Reshaping a nanobody against a bacterial UPF0251 protein

A glutamate stood out from a helix of the target, the bacterial UPF0251 protein SAMN02745165_02399, and in the starting model it met polar and nonpolar side chains of a 118-residue nanobody. Every structure here was computed, and every effect on binding was judged from a predicted interface rather than measured.

Target sequence: MSPRPKKLRNCCPSRQPEDLVFKPAGTPMSKLEILSLAVDELEAISLCDGEGLTQQEAGEKMGISRGTVQRLVTNGRRKIVEAILQGKALEIHIPETDADEEPGC

Starting nanobody: QLQLVESGGGLVQAGGSLRLSCTASGSAANMGWFRQGPGKEREFVASISVVLGLTYYADSVKGRFTISRDNAKNTLYLQMNSLKSEDTAVYYCAAARILGNRMTVRHWGKGTRVTVSS

Predicted complex (target, then binder):
């Protein structure tokens, strides 16, 4: 995505900025099958396919194993191609955050 | 081990602005800011994905705070505008991991204090 230094979604009151949707034009969501693309799937694809990192390098940046990266890329690529070829919506849900993993120090 | 060092905290009057910085000793795809106000539990403020520029904000700061990142410098920023007394807190930089749709913190900085005076 954009390299803009302040490229952010600053609109806070709507669910729509928190959940991204890509869909065929002119067809309402109620008539579309929805594929949920997880944020980690999209991140793995962007690192490997967008930036050209190896799966090992992407795993190091994401804090996950290379094997997990491979699974995420495989699943995410399949969903994207399926949505384009079969006219489905891709929905990306904003991850839930919590602070329960505080460091020991 | 990943090290996170915050800076930019200080005393500021209500309605003012402050920019926090966090320099990481290495690359992390997901980083964010948390804060802990007096007598309160640590709460999420904002996060950003390194690769996609995807940002997430707590409702209490939406429209006033902007998170951004300089990937070349491994530096995370939090621009805080229209500050209120309830923004008074120690602000912590964090590196996180996303699995599925859940983000969890793996590393914490030591924090930088922000005091908003009336």
């Amino acid at each position: 995505m954009s390299p803009r230094p302040k490229k952010l979604r600053n609109c806070c009151p709507s669910r729509q900025p928190e959940d991204l949707v890509f869909k065929p034009a002119g067809t309402p969501m109620s008539k579309l099958e929805i594929l949920s693309l997880a944020v980690d799937e999209l991140e793995a694809i962007s690192l490997c396919d967008g930036e050209g990192l190896t799966q090992q390098e992407a795993g190091e940046k994401m804090g996950i194993s290379r094997g997990t990266v491979q699974r995420l890329v495989t699943n995410g690529r399949r969903k994207i191609v399926e949505a384009i070829l079969q006219g489905k919506a891709l929905e990306i849900h904003i991850p839930e955050t919590d602070a329960d993993e505080e460091p020991g120090c | 081990q990943l090290q996170l060092v915050e800076s930019g905290g200080g005393l500021v009057q209500a309605g003012g602005s402050l920019r926090l910085s966090c320099t990481a000793s290495g690359s992390a795809a997901n980083m964010g800011w948390f804060r802990q106000g007096p007598g309160k539990e640590r709460e999420f403020v904002a996060s950003i994905s390194v690769v996609l520029g995807l940002t997430y904000y707590a409702d209490s700061v939406k429209g006033r705070f902007t998170i951004s990142r300089d990937n070349a410098k491994n530096t995370l920023y939090l621009q805080m505008n229209s500050l209120k007394s309830e923004d008074t807190a120690v602000y912590y930089c964090a590196a996180a991991r996303i699995l599925g749709n859940r983000m969890t913190v793996r590393h914490w900085g030591k924090g930088t204090r922000v005091t908003v005076s009336s």

Numbered sequentially along each chain, with no antibody scheme, that glutamate was the target's Glu43, and it accepted hydrogen bonds from binder Asn30 and Ser49. Nearby, the nanobody's third binding loop, CDR3, ran along the target's acidic tail.

The first design changed binder asparagine 101, in CDR3, to valine. Carrying this replacement, the binder was predicted to bind worse than the starting nanobody, which remained the running best. Asn101 had shared a backbone hydrogen bond with target Glu96, whereas the variant could not be placed reliably. Valine branches close to the main chain and may have disfavored the loop shape behind that bond.

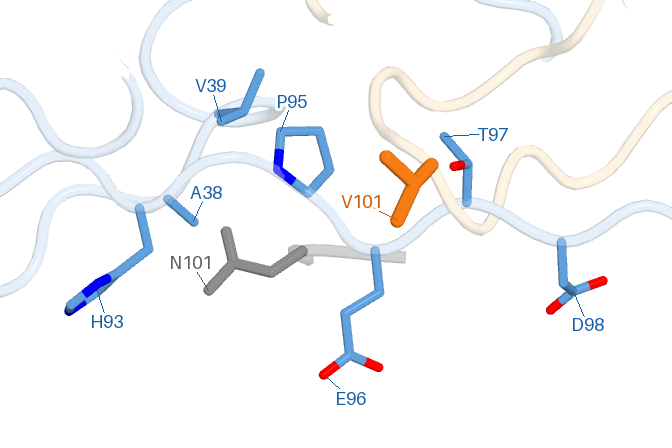
Asparagine 101 to valine, overlaid on the earlier pose near target Pro95 and Glu96, with the old side chain gray, the new one orange and target residues blue. In every panel, a dashed line is a polar contact in that particular model; only those that persist from model to model count as bonds in the text.

With valine 105 changed to histidine, further along CDR3, the binder formed a modelled interaction weaker than that of the running best. Val105 had only grazed target Asp98, and the histidine design had no trustworthy arrangement on the target. So faint a contact did not explain the loss.

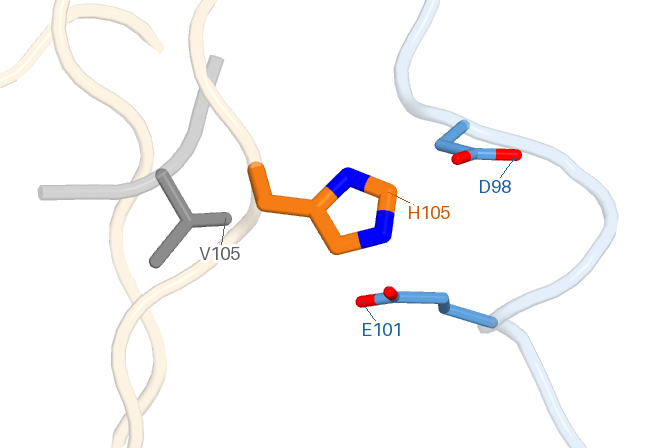
Valine 105 to histidine, with target Asp98 and Glu101.

Changing serine 27 to glycine, in the binder's first loop, was computed to reduce affinity. Ser27 had rested against target Lys61 and hydrogen-bonded to it; the variant's placement was uncertain. Glycine has no side chain and frees the backbone, so it may have loosened this edge of the interface.

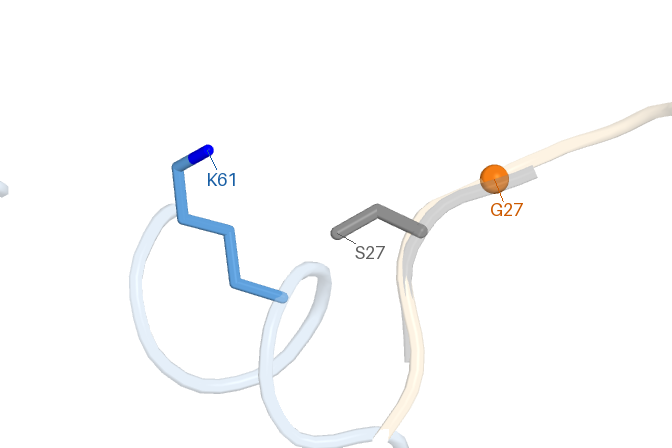
Serine 27 to glycine, with target Lys61.

Applied to the binder's CDR3, isoleucine 98 to lysine was predicted to be detrimental to binding. Ile98 had nestled against target Val39, Asp40 and Pro95, and no dependable complex emerged with lysine. A positive charge might seem suited to Asp40, but the valine and proline probably needed a nonpolar neighbor.

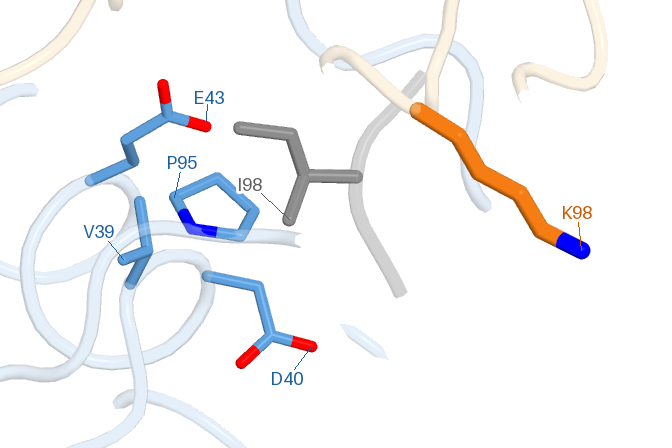
Isoleucine 98 to lysine, overlaid on the earlier pose with target Val39, Asp40, Glu43 and Pro95.

Carrying asparagine 101 to glycine, the binder was expected to bind better than the running best. The backbone bond to target Glu96 survived while the nanobody shifted: binder Thr104 reached target Glu102, and binder Ser27 lost its hydrogen bond to target Lys61. Glycine allows backbone angles that valine resists, which plausibly let the loop settle. This design became the running best.

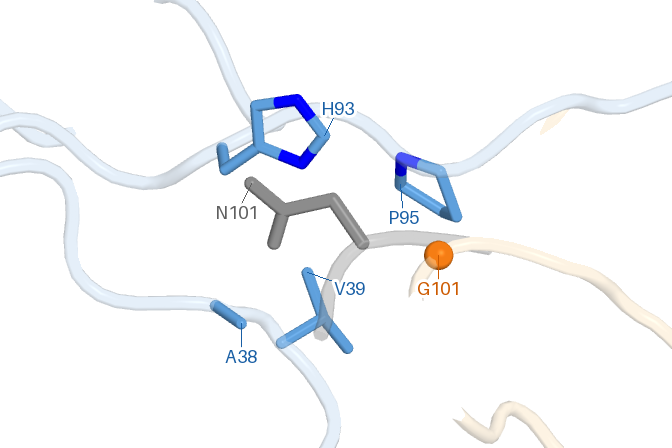
Asparagine 101 to glycine, with target Ala38, Val39, His93 and Pro95.

With asparagine 30 changed to serine in its first loop, the binder formed a predicted interaction far weaker than that of the running best. Asn30 had donated a hydrogen bond to target Glu43, and the variant found no convincing position. Serine can also donate, but it may have been too short to reach the carboxylate.

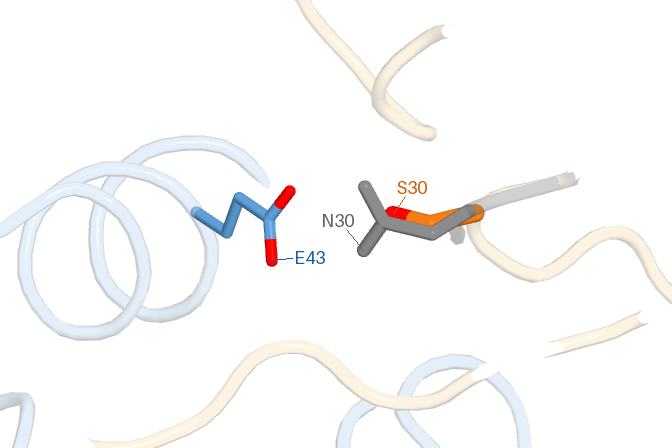
Asparagine 30 to serine, overlaid on the earlier pose with target Glu43.

Arginine 102 to valine, in CDR3, was modelled as an affinity-reducing replacement. In the running best, binder Arg102 formed a salt bridge with target Glu96, while the valine design could not be positioned with confidence. Removing a positive charge paired with the acidic tail was a likely cause.

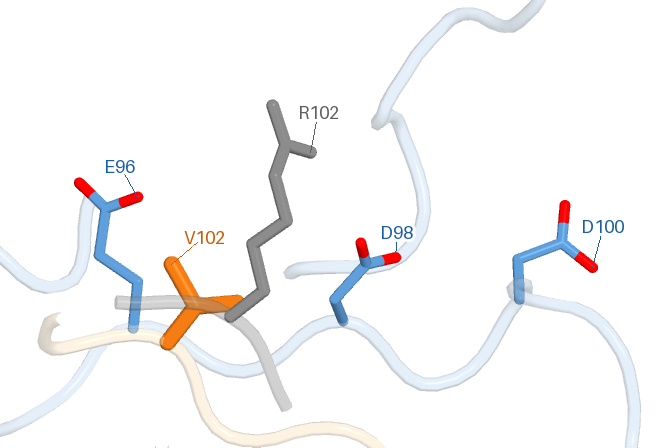
Arginine 102 to valine, with target Glu96, Asp98 and Asp100.

Applied to the same loop, glycine 100 to aspartate was predicted to benefit binding. The binder kept its backbone hydrogen bond to target Asp40, and the new carboxylate formed a salt bridge with target Arg71. It also sat close to the negative charge of Asp40, but the attraction apparently outweighed that repulsion. The aspartate joined Gly101 in the running best.

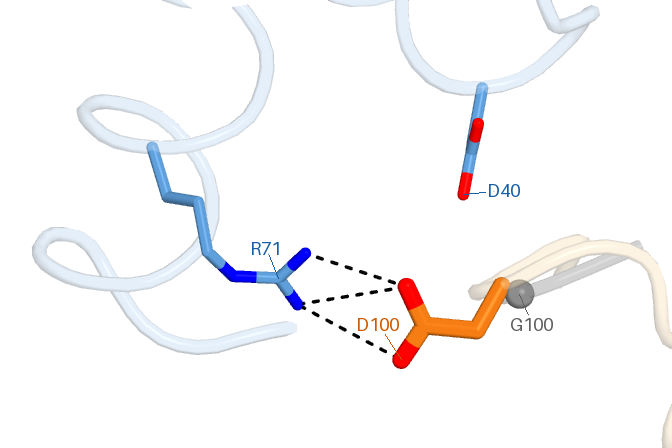
Glycine 100 to aspartate, with target Asp40 and Arg71.

Carrying methionine 103 to isoleucine in CDR3, the binder was computed to bind much like the running best. Met103 had made a backbone bond with target Glu96 and leaned on Thr97. Isoleucine lacked that bond but lay against target Pro95, Glu96 and Thr97. Elsewhere, binder Ser27 regained its bond to target Lys61, and binder Arg97 met target Ile64. The gains and loss seemed to cancel, and methionine stayed.

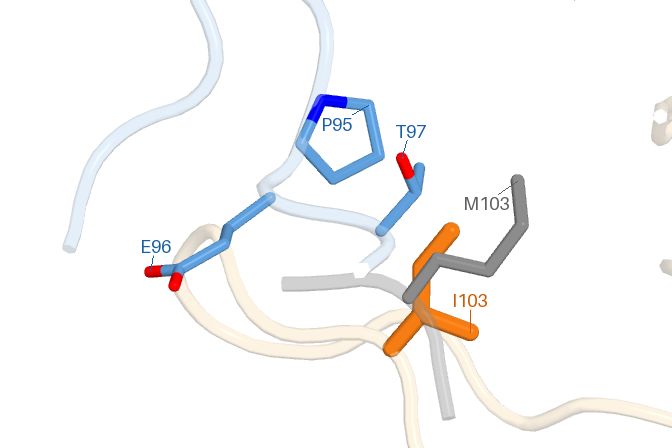
Methionine 103 to isoleucine, with target Pro95, Glu96 and Thr97.

With tyrosine 56 changed to phenylalanine, at the end of its second loop, the binder formed a modelled interaction stronger than that of the running best. Tyr56 had touched target Pro17 and Pro95; phenylalanine kept both and added Val39, although binder Ala29 lost its backbone bond to target Lys61. Shedding the hydroxyl probably suited this nonpolar patch, and the replacement was carried forward.

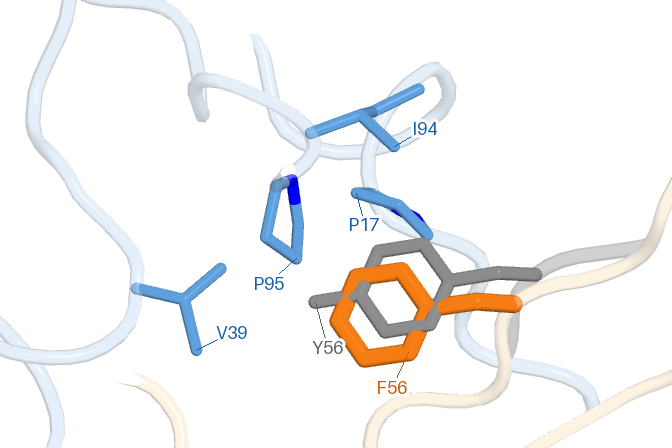
Tyrosine 56 to phenylalanine, with target Pro17, Val39, Ile94 and Pro95.

Changing binder threonine 104 to asparagine, in CDR3, was expected to lower affinity. Thr104 had sat against target Glu101, which asparagine only brushed. Both side chains are polar, so threonine's compact, branched shape may have mattered to the fit along the tail.

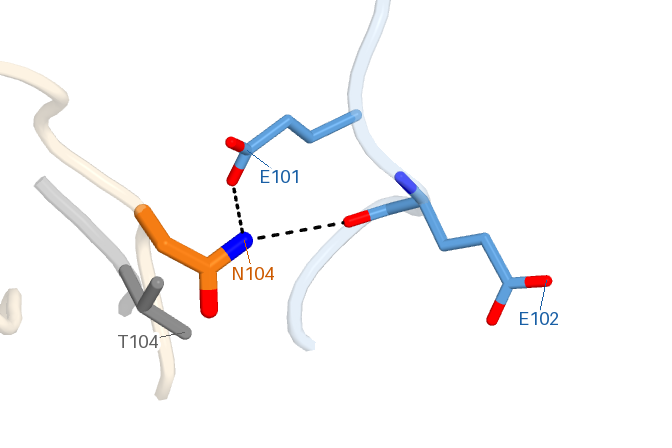
Threonine 104 to asparagine, with target Glu101 and Glu102.

Applied to CDR3, leucine 99 to phenylalanine was predicted to be highly detrimental to binding. Binder Leu99 had pressed against target Ile64, but the ring merely skimmed target Arg71, and the nanobody shifted. Binder Ile98 gained contact with target Asp40, and binder Asp100 no longer sat near that like charge, yet neither compensated. The larger, flat ring probably could not fit where leucine had.

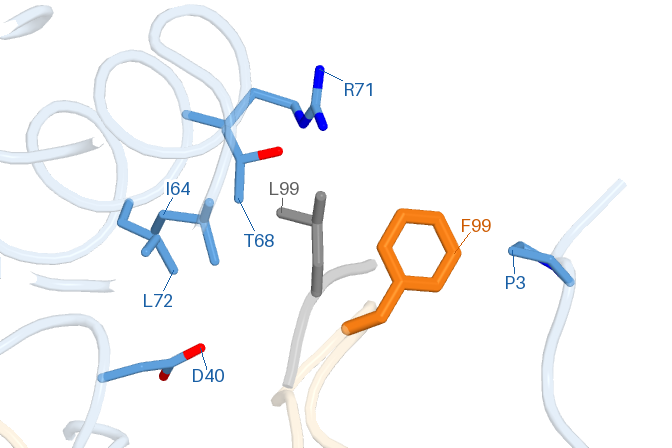
Leucine 99 to phenylalanine, with target Ile64, Thr68, Arg71 and Leu72.

Carrying glycine 101 to isoleucine, the binder was predicted to bind far worse than the running best. Gly101 had held the backbone bond to target Glu96, and with isoleucine the complex became uncertain. This echoed the valine result, suggesting that the loop poorly tolerated branching next to the backbone here.

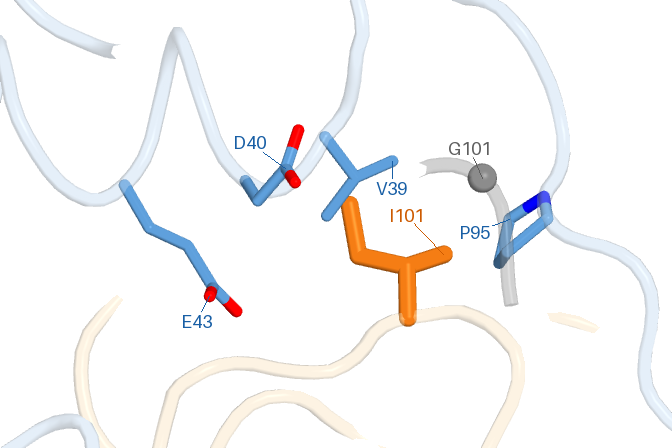
Glycine 101 to isoleucine, overlaid on the earlier pose with target Val39, Asp40, Glu43 and Pro95.

With valine 51 changed to alanine in its second loop, the binder formed a computed interaction far weaker than that of the running best. Val51 had covered target Glu43 and Leu47. Alanine still touched Leu47, the binder's backbone at positions 50 to 52 now bonded to Glu43, and binder Leu52 reached target Ser46. However, binder Asn30 lost its bond to Glu43, while binder Leu54 and Ile98 left target Leu20 and Val39, respectively. Valine's bulk may have maintained a spacing that the wider interface needed.

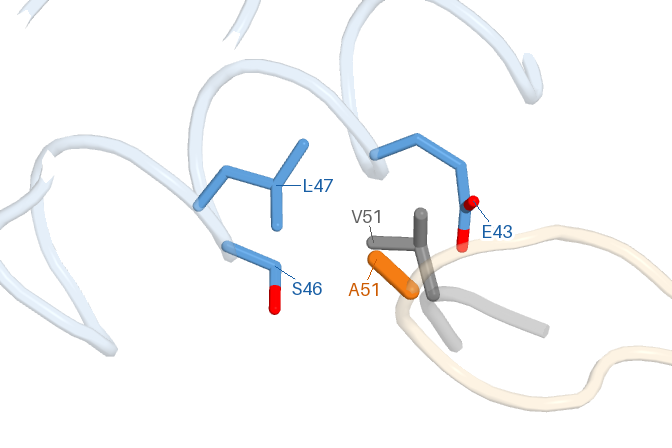
Valine 51 to alanine, with target Glu43, Ser46 and Leu47.

Binder methionine 103 to histidine was modelled as a strongly affinity-reducing replacement. Methionine had supplied a backbone bond to target Glu96 and contact with Thr97, whereas histidine left no reliable picture of the complex. Since isoleucine had been tolerated, the position seemed to prefer a nonpolar chain to a polar ring.

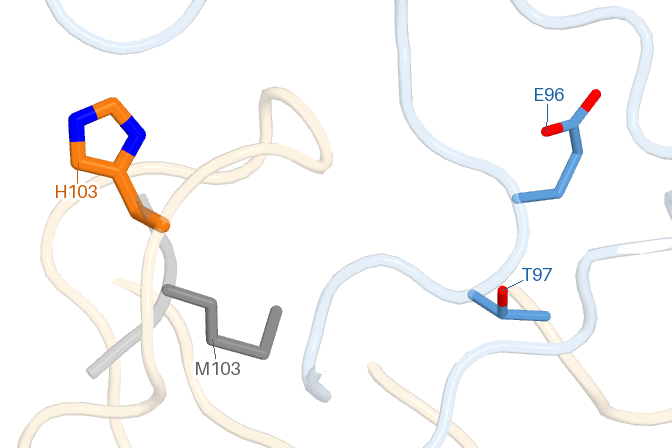
Methionine 103 to histidine, with target Glu96 and Thr97.

Applied to this binder, threonine 104 to valine was predicted to harm binding greatly. The residue's contact moved from target Glu101 to Glu102, and binder Arg102 came to rest on target Glu96. Valine has nearly threonine's shape but lacks its hydroxyl. Taken with the asparagine result, this suggested that both shape and polarity counted beside the glutamates.

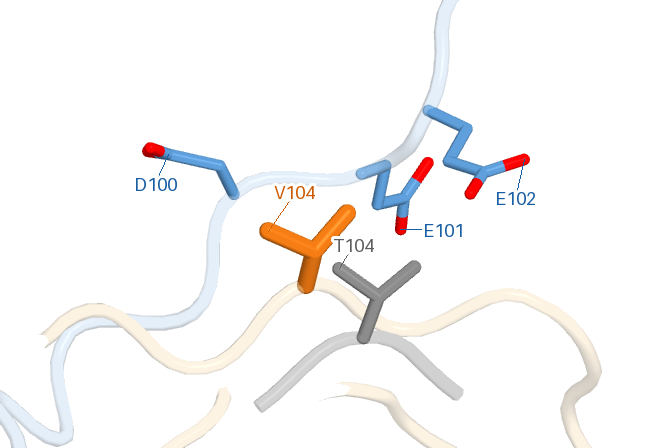
Threonine 104 to valine, with target Asp100, Glu101 and Glu102.

Carrying arginine 102 to isoleucine, the binder was expected to bind about as well as the running best, which was retained. By now Arg102 had no salt bridge and only grazed target Pro95, Glu96 and Asp100; isoleucine likewise skimmed target Pro95, Glu96 and Asp98. Binder Ile98 gained contact with target Asp40, and binder Met103 a backbone bond with target Asp98. Arginine was perhaps easier to replace than in the valine design, when its charge had been paired.

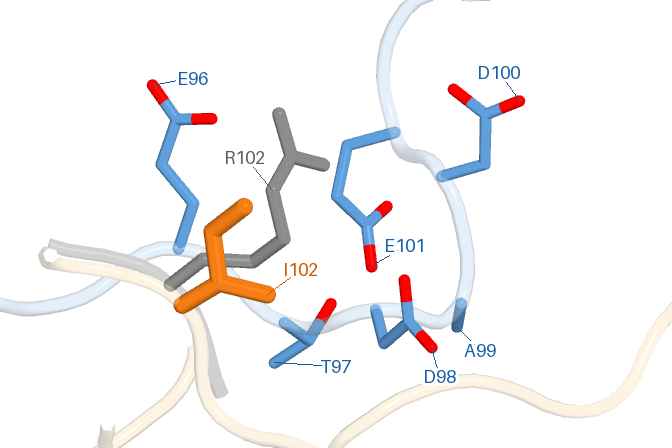
Arginine 102 to isoleucine, with the target tail from Glu96 to Glu101.

The best design overall combined tyrosine 56 to phenylalanine, glycine 100 to aspartate and asparagine 101 to glycine. It was predicted to bind far better than the starting nanobody, with moderate confidence in its modelled interface.

Final nanobody: QLQLVESGGGLVQAGGSLRLSCTASGSAANMGWFRQGPGKEREFVASISVVLGLTFYADSVKGRFTISRDNAKNTLYLQMNSLKSEDTAVYYCAAARILDGRMTVRHWGKGTRVTVSS

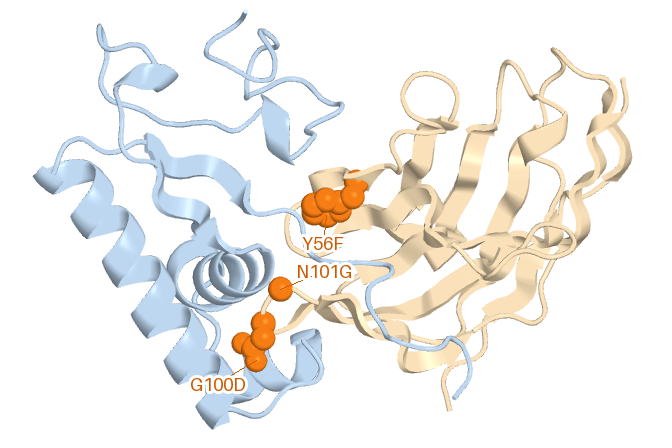
The whole final complex, with the target pale blue, the binder pale orange and side chains that differ from the start as orange spheres.

On the target's helices, the predictions favored surrounding Glu43 with hydrogen-bond donors, binder Asn30 and Ser49, backed by the nonpolar bulk of Val51 and Leu52. They favored binder Phe56 and Ile98 on the nonpolar patch around target Val39 and Pro95, leucine at binder position 99 against target Ile64, and an aspartate at binder position 100 within reach of target Arg71.

Along the acidic tail, they favored backbone pairing with target Glu96, with the binder offering glycine at 101, a nonpolar methionine or isoleucine at 103 and threonine at 104. Arginine at 102 seemed to matter only while it formed a salt bridge. The binder replacements to avoid, on these predictions, were smaller side chains at 27, 30 and 51, lysine at 98, rings at 99, 103 and 105, and valine or isoleucine at 101.